User: The target is galectin-2, a galactoside-binding lectin: MSEKFEVKDLNMKPGMSLKIKGKIHNDVDRFLINLGQGKETLNLHFNPRFDESTIVCNTSEGGRWGQEQRENHMCFSPGSEVKITITFQDKDFKVTLPDGHQLTFPNRLGHNQLHYLSMGGLQISSFKLE

The starting minibinder, 72 residues long, is: SNVVEAEAPPPFTMFRITITTTPDGKEVRIVDEPLPDAPAAVRALPRREWVFRVPASPDPSLEFRFRPLPPR

A model of the two together, with the target as the first chain:
């Protein structure tokens, strides 16, 4: 799955939240949201997988994946509309799912600004950085 | 909050949407372009580009809303 939506020069700082609204494509097994420095340096790779009934989160540095963090929780389905909130904190990310469940993922790379957003498998209708 | 409403092609499945802000933060450039693995008829469609001015505001929040465009 290739990223079909990119935001470059995102200036997301600690304390800010990214709110994403969109619709998951009907014909995908997975969707993803990436936040980081660029295409190959991702502080957060958020990857719900329908084919595994699992949300997978990871870090990428120079195109190399780190250790997966897996959450056996699935509130997403293909073709559904979604609202996802990602809050960037000093040491971690908080991801609030449409059903109110919240997961936490560490900011392993330690950058204090995020410059890059991409998405795949999801038709975005809006995003808000606040 | 500052709100930028943009027109984008309906499905992103055959196009890449890239959003870039200018270094001074006052303009937003939005580009859509056919994906390189799209069908030949789609790859023949022109790249589209919009530039939006970000309103002056002390509020640092920024929201993008995408309205569907008519089919090409």
């Amino acid at each position: 799955m290739s990223e079909k939506f990119e935001v470059k020069d995102l200036n997301m700082k600690p304390g800010m939240s990214l709110k994403i609204k969109g619709k998951i494509h009907n014909d995908v097994d997975r969707f993803l949201i990436n936040l980081g420095q660029g295409k190959e340096t991702l502080n957060l790779h958020f990857n719900p997988r329908f084919d595994e009934s699992t949300i997978v989160c990871n870090t990428s540095e120079g195109g190399r994946w780190g250790q997966e963090q897996r959450e056996n929780h699935m509130c997403f389905s293909p073709g559904s509309e979604v609202k996802i909130t990602i809050t960037f904190q000093d040491k971690d990310f908080k991801v609030t799912l449409p059903d109110g469940h919240q997961l936490t993922f560490p900011n392993r790379l330690g950058h204090n600004q995020l410059h890059y957003l991409s998405m795949g498998g999801l038709q975005i209708s809006s995003f808000k950085l606040e | 909050s500052n709100v930028v409403e943009a027109e984008a092609p309906p499905p992103f499945t055959m196009f890449r949407i890239t959003i870039t802000t200018t270094p001074d933060g006052k303009e937003v450039r939005i580009v859509d372009e056919p994906l390189p693995d799209a069908p030949a008829a789609v790859r023949a469609l022109p790249r589209r580009e919009w530039v939006f001015r970000v309103p002056a505001s002390p509020d640092p929040s920024l929201e993008f809303r995408f309205r569907p465009l008519p089919p090409r």

How does it sit?

Advisor: The prediction finds no reliable placement for it. All structures and outcomes here come from computation, not measurement. Each step mutates the incumbent, the best design so far.

User: What does W50R do?

Advisor: Computed binding goes up, and this becomes the incumbent. The binder now has a defined pose, yet its Arg50, on strand 4, makes no consistent target contact, so the effect is presumably indirect.

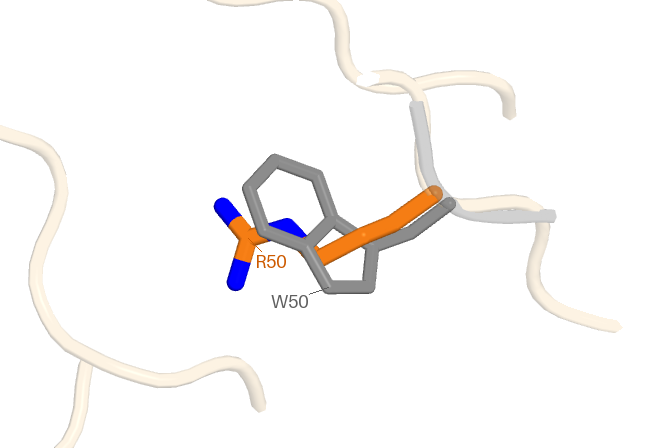
W50R, with the old side chain gray and the new one orange; target residues, blue in close-ups, are too distant to appear. The close-ups each come from a single predicted structure, whose polar contacts are dashed; the description keeps to bonds found in a majority of the models.

User: And S1G?

Advisor: Computed binding holds level, so the incumbent stays. The binder's Ser1 only grazes target Lys128, and glycine gives up that seemingly dispensable touch.

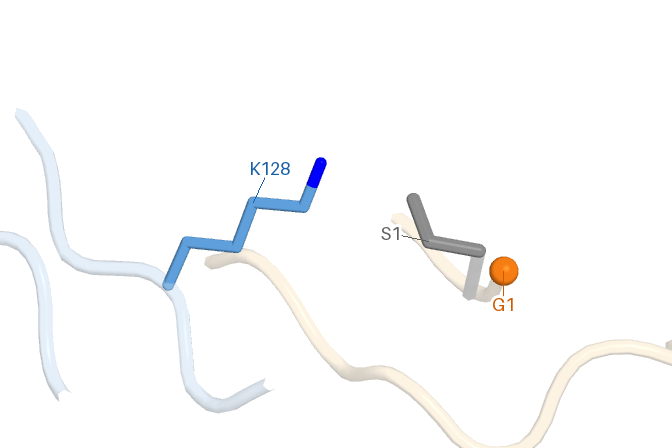
S1G with target Lys128.

User: What about T20D+E63K?

Advisor: A large predicted loss. The binder's Thr20, on strand 2, rests against target Lys8, and its Glu63, on strand 5, against target Lys128. With both charges changed, the pose becomes uncertain, and this step cannot apportion the blame.

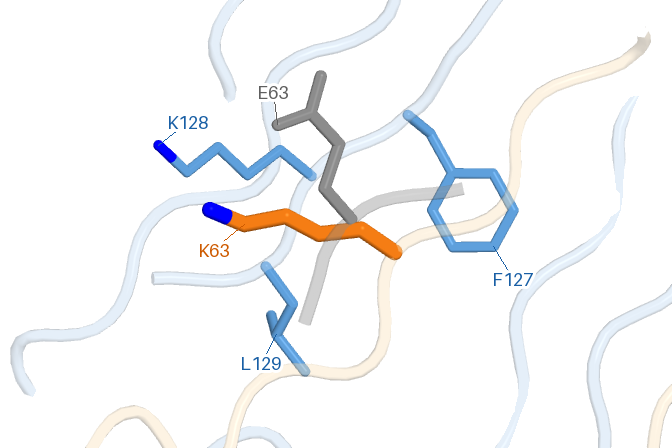
E63K laid onto the earlier pose, with target Phe127, Lys128 and Leu129.

User: How does P9L fare?

Advisor: The modelled interface is about as good as before, and the mutation is not kept. The binder's loop residue Pro9 brushes target Gln123, whereas leucine packs against target Phe5. Binder Phe66 meanwhile loses Phe5, so one hydrophobic contact may simply replace another.

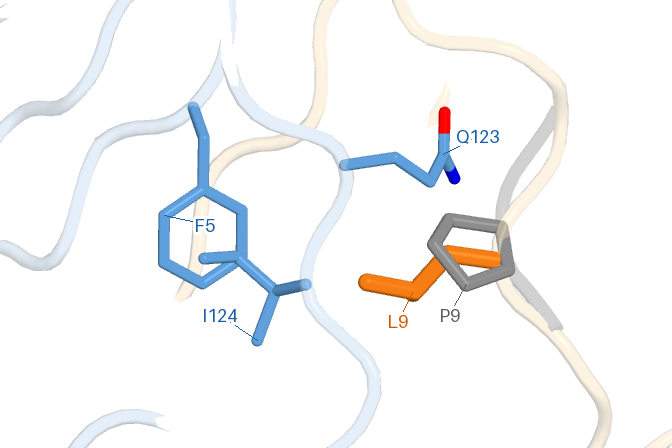
P9L with target Phe5, Gln123 and Ile124.

User: What happens with F64D?

Advisor: Computed binding goes down sharply. The binder's Phe64, on strand 5, both packs against target Phe127 and hydrogen-bonds with it, backbone to backbone. Aspartate leaves no dependable pose, probably because a small charged group suits neither an aromatic neighbour nor a strand.

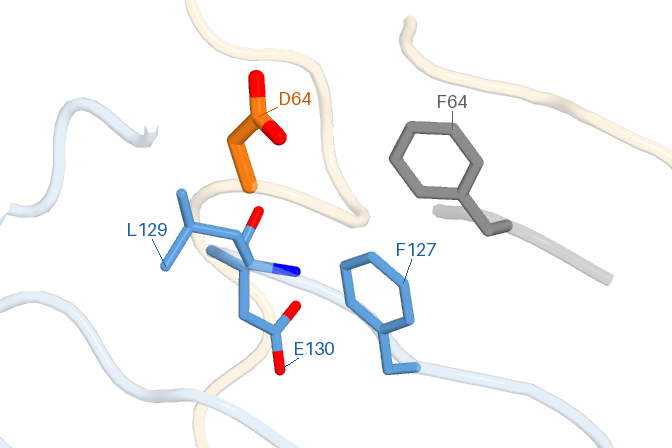
F64D laid onto the earlier pose, with target Phe127, Leu129 and Glu130.

User: And E63K alone?

Advisor: It is expected to be a weaker binder. The binder's Glu63 lies against target Lys128, and lysine there unsettles the pose, plausibly through repulsion. The loss is smaller than with T20D included, suggesting that mutation adds harm.

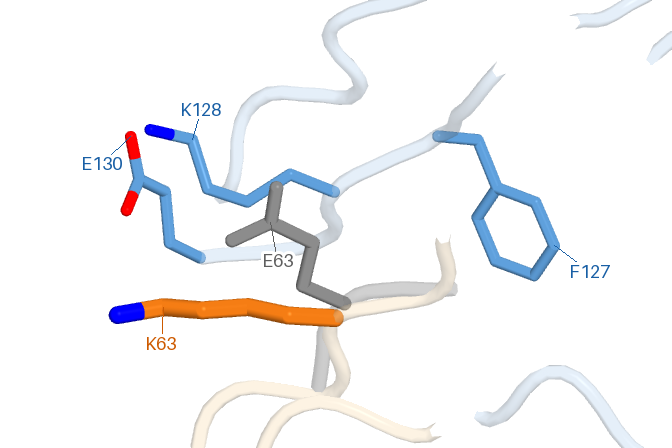
E63K with target Phe127, Lys128 and Glu130.

User: What does R16E+I17M give?

Advisor: The modelled interface deteriorates, and the placement becomes unclear. On binder strand 2, Arg16 hydrogen-bonds to the backbone of target Glu3, though near the like-charged target Lys39. Binder Ile17 pairs its backbone with target Lys4 and Glu6 and packs against Phe5. Glutamate cannot donate arginine's side-chain hydrogen bonds, and methionine favors strands less than isoleucine, so either could be responsible.

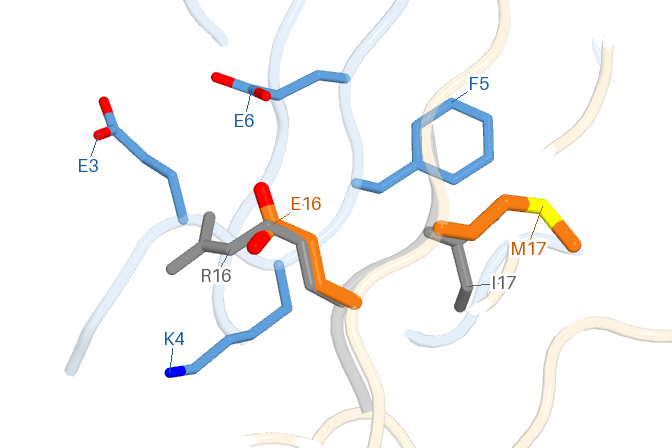
R16E+I17M with target Glu3, Lys4, Phe5 and Glu6.

User: How about P9V+E63A?

Advisor: This is a predicted loss. The binder gives up Pro9's light touch on target Gln123 and Glu63's packing against target Lys128, and has no settled pose. Since position 9 tolerates leucine, removing the glutamate is the likelier cause, though it is not isolated.

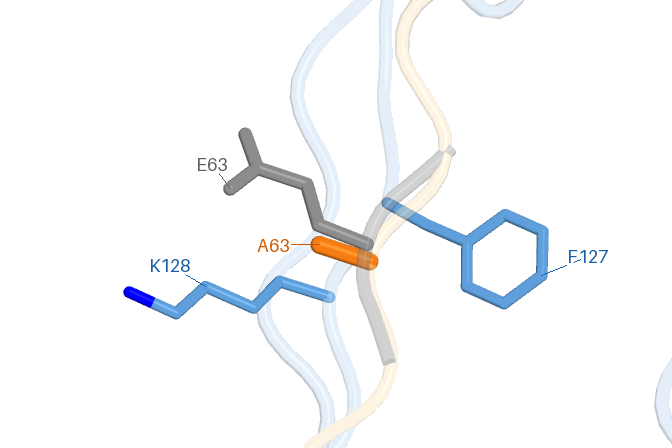
E63A with target Phe127 and Lys128.

User: What comes of F12G+T13S?

Advisor: The modelled interface improves greatly, making this the incumbent. The binder's loop residue Phe12 packs against target Phe5, Leu122, Gln123 and Ile124, with a backbone hydrogen bond to Gln123; glycine keeps none of this. Binder Thr13 rests on target His25, while serine just skims target Lys4.

The pose shifts, and strand 2 slides along the target. Binder Phe15 takes over from Ile17 in backbone pairing with target Lys4 and gains packing on Phe5, while binder Met14 meets Lys4. Binder Thr18 leaves target Lys8, and binder Ile19 leaves Phe5. The smaller residues may permit a better strand alignment, but neither can be credited alone.

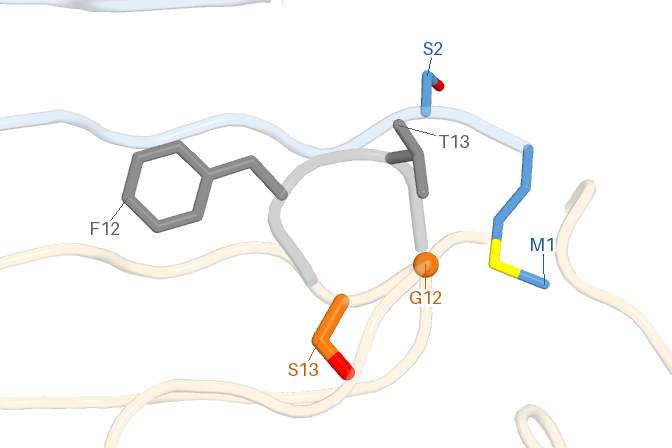
F12G+T13S, with the old binder laid onto the new pose, beside target Met1 and Ser2.

User: And G12V+I19L?

Advisor: Computed binding goes down steeply, for reasons the contacts do not reveal. Binder position 12 has no lasting target contact either way, and Leu19 keeps Ile19's backbone hydrogen bond with target Lys8. The loop may need glycine's flexibility, or the strand may prefer isoleucine's shape.

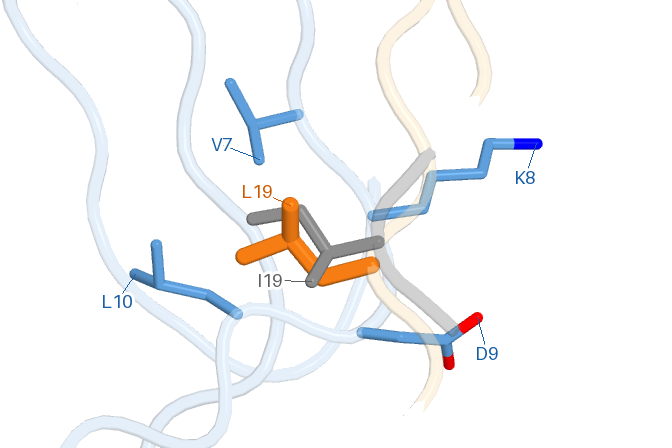
I19L with target Val7, Lys8, Asp9 and Leu10.

User: What does F15R do?

Advisor: It brings a predicted gain and is carried forward. Like phenylalanine, the binder's Arg15 pairs its backbone with target Lys4 and Glu6 and packs against Phe5. Binder Met14 gains packing on target Glu6, binder Arg16 leaves the like-charged target Lys8, and binder Phe66 loses target Ser126. Those adjustments may contribute, as may positive charge near the target's acidic residues.

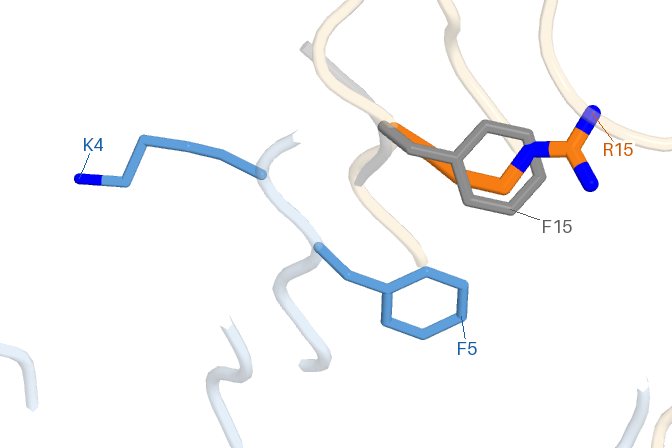
F15R with target Lys4 and Phe5.

User: What about E63K+F64W?

Advisor: The modelled interface deteriorates badly. Binder Trp64 keeps phenylalanine's contacts with target Phe127, and binder Lys63 still packs against target Lys128 but sits near another positive charge, target Lys21.

Strand 2 also slips. Binder Arg15 trades target Glu6 and Phe5 for backbone pairing with Ser2, binder Ile17 returns to target Lys4 and Thr18 to Lys8, and binder Met14 loses Glu6. E63K is already unfavorable alone in an earlier design, so tryptophan's share is unknown.

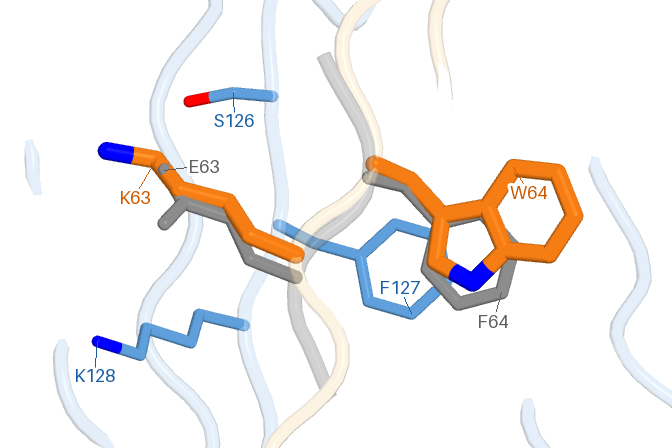
E63K+F64W with target Ser126, Phe127 and Lys128.

User: How does S1W+F66R fare?

Advisor: It is expected to be a much weaker binder, with no trustworthy pose. The binder's Ser1 has no regular target contact, but its Phe66, on strand 5, packs against target Phe5, Ile124, Ser125 and Phe127 and pairs its backbone with Ser125. Putting a charge into that largely hydrophobic patch is the likely problem, though tryptophan could contribute.

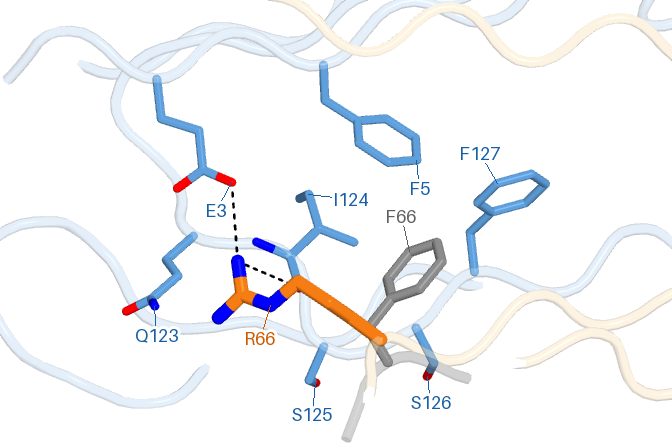
F66R with target Glu3, Phe5, Gln123, Ile124, Ser125, Ser126 and Phe127.

User: And R15E?

Advisor: Computed binding goes down. Binder Glu15 retains arginine's backbone bonds to target Lys4 and Glu6 and its packing on Phe5, so the contacts offer no explanation. A negative charge may be unwelcome near target Glu3 and Glu6.

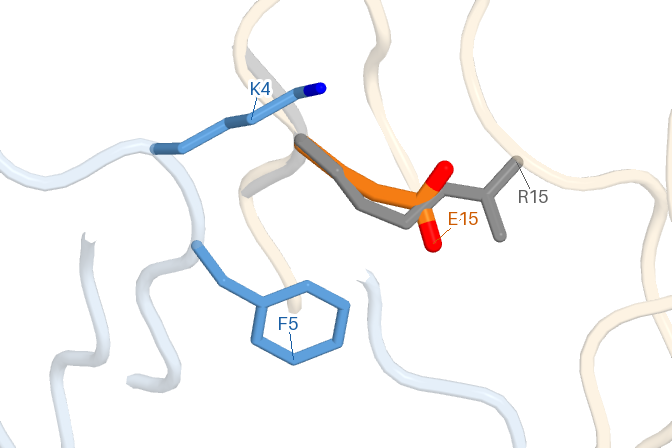
R15E with target Lys4 and Phe5.

User: What happens with M14L?

Advisor: There is no clear predicted gain or loss, and Met14 stays. On binder strand 2, methionine packs against target Lys4 and Glu6, leucine only against Lys4. Binder Arg16 approaches target Lys8 again, so that proximity seems to cost little.

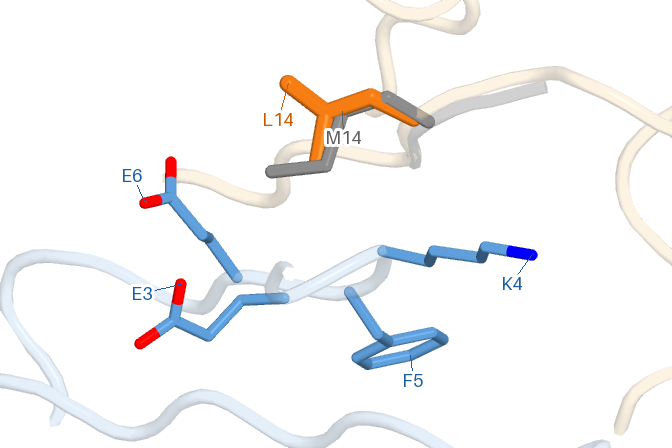
M14L with target Glu3, Lys4, Phe5 and Glu6.

User: And P11M?

Advisor: Computed binding is essentially unchanged, and the incumbent stands. The binder's loop residue Pro11 makes only glancing contact with target Glu3, and methionine makes none that persists.

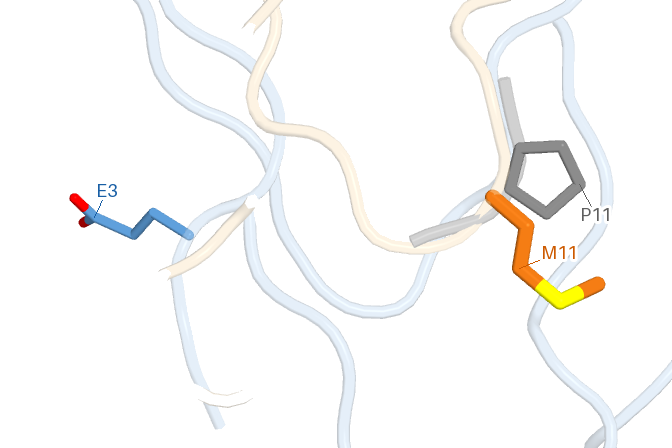
P11M with target Glu3.

User: Which design is best overall?

Advisor: The one carrying W50R+F12G+T13S+F15R, which has a confidently modelled interface and is expected to be a far stronger binder than the start: SNVVEAEAPPPGSMRRITITTTPDGKEVRIVDEPLPDAPAAVRALPRRERVFRVPASPDPSLEFRFRPLPPR

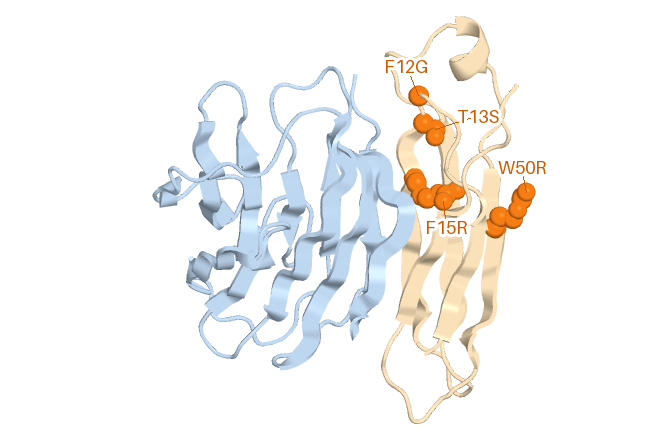
The final complex, with the target pale blue, the binder pale orange and the mutated side chains as orange spheres.

User: What does this target want from a binder?

Advisor: The predictions favor backbone pairing along both of its terminal strands. Binder Arg15, Ile17 and Ile19 pair with target Lys4, Glu6 and Lys8, while binder Leu62, Phe64 and Phe66 pair with target Leu129, Phe127 and Ser125.

Hydrophobic side chains appear to suit binder positions 17, 19, 64 and 66, which together cover target Phe5, Val7, Leu10, Ile124 and Phe127. Arginine is the best residue tried at binder position 15, binder Arg16 forms a salt bridge with target Glu6, and glutamate is favored at binder position 63, beside target Lys128. The small binder pair Gly12 and Ser13 accompanies the preferred alignment, and Arg50 seems to help from outside the interface.

The predictions argue against aspartate at binder position 64, lysine at 63, glutamate at 15 and, less certainly, arginine at 66. Changes that shift strand 2 back to its earlier alignment also look best avoided.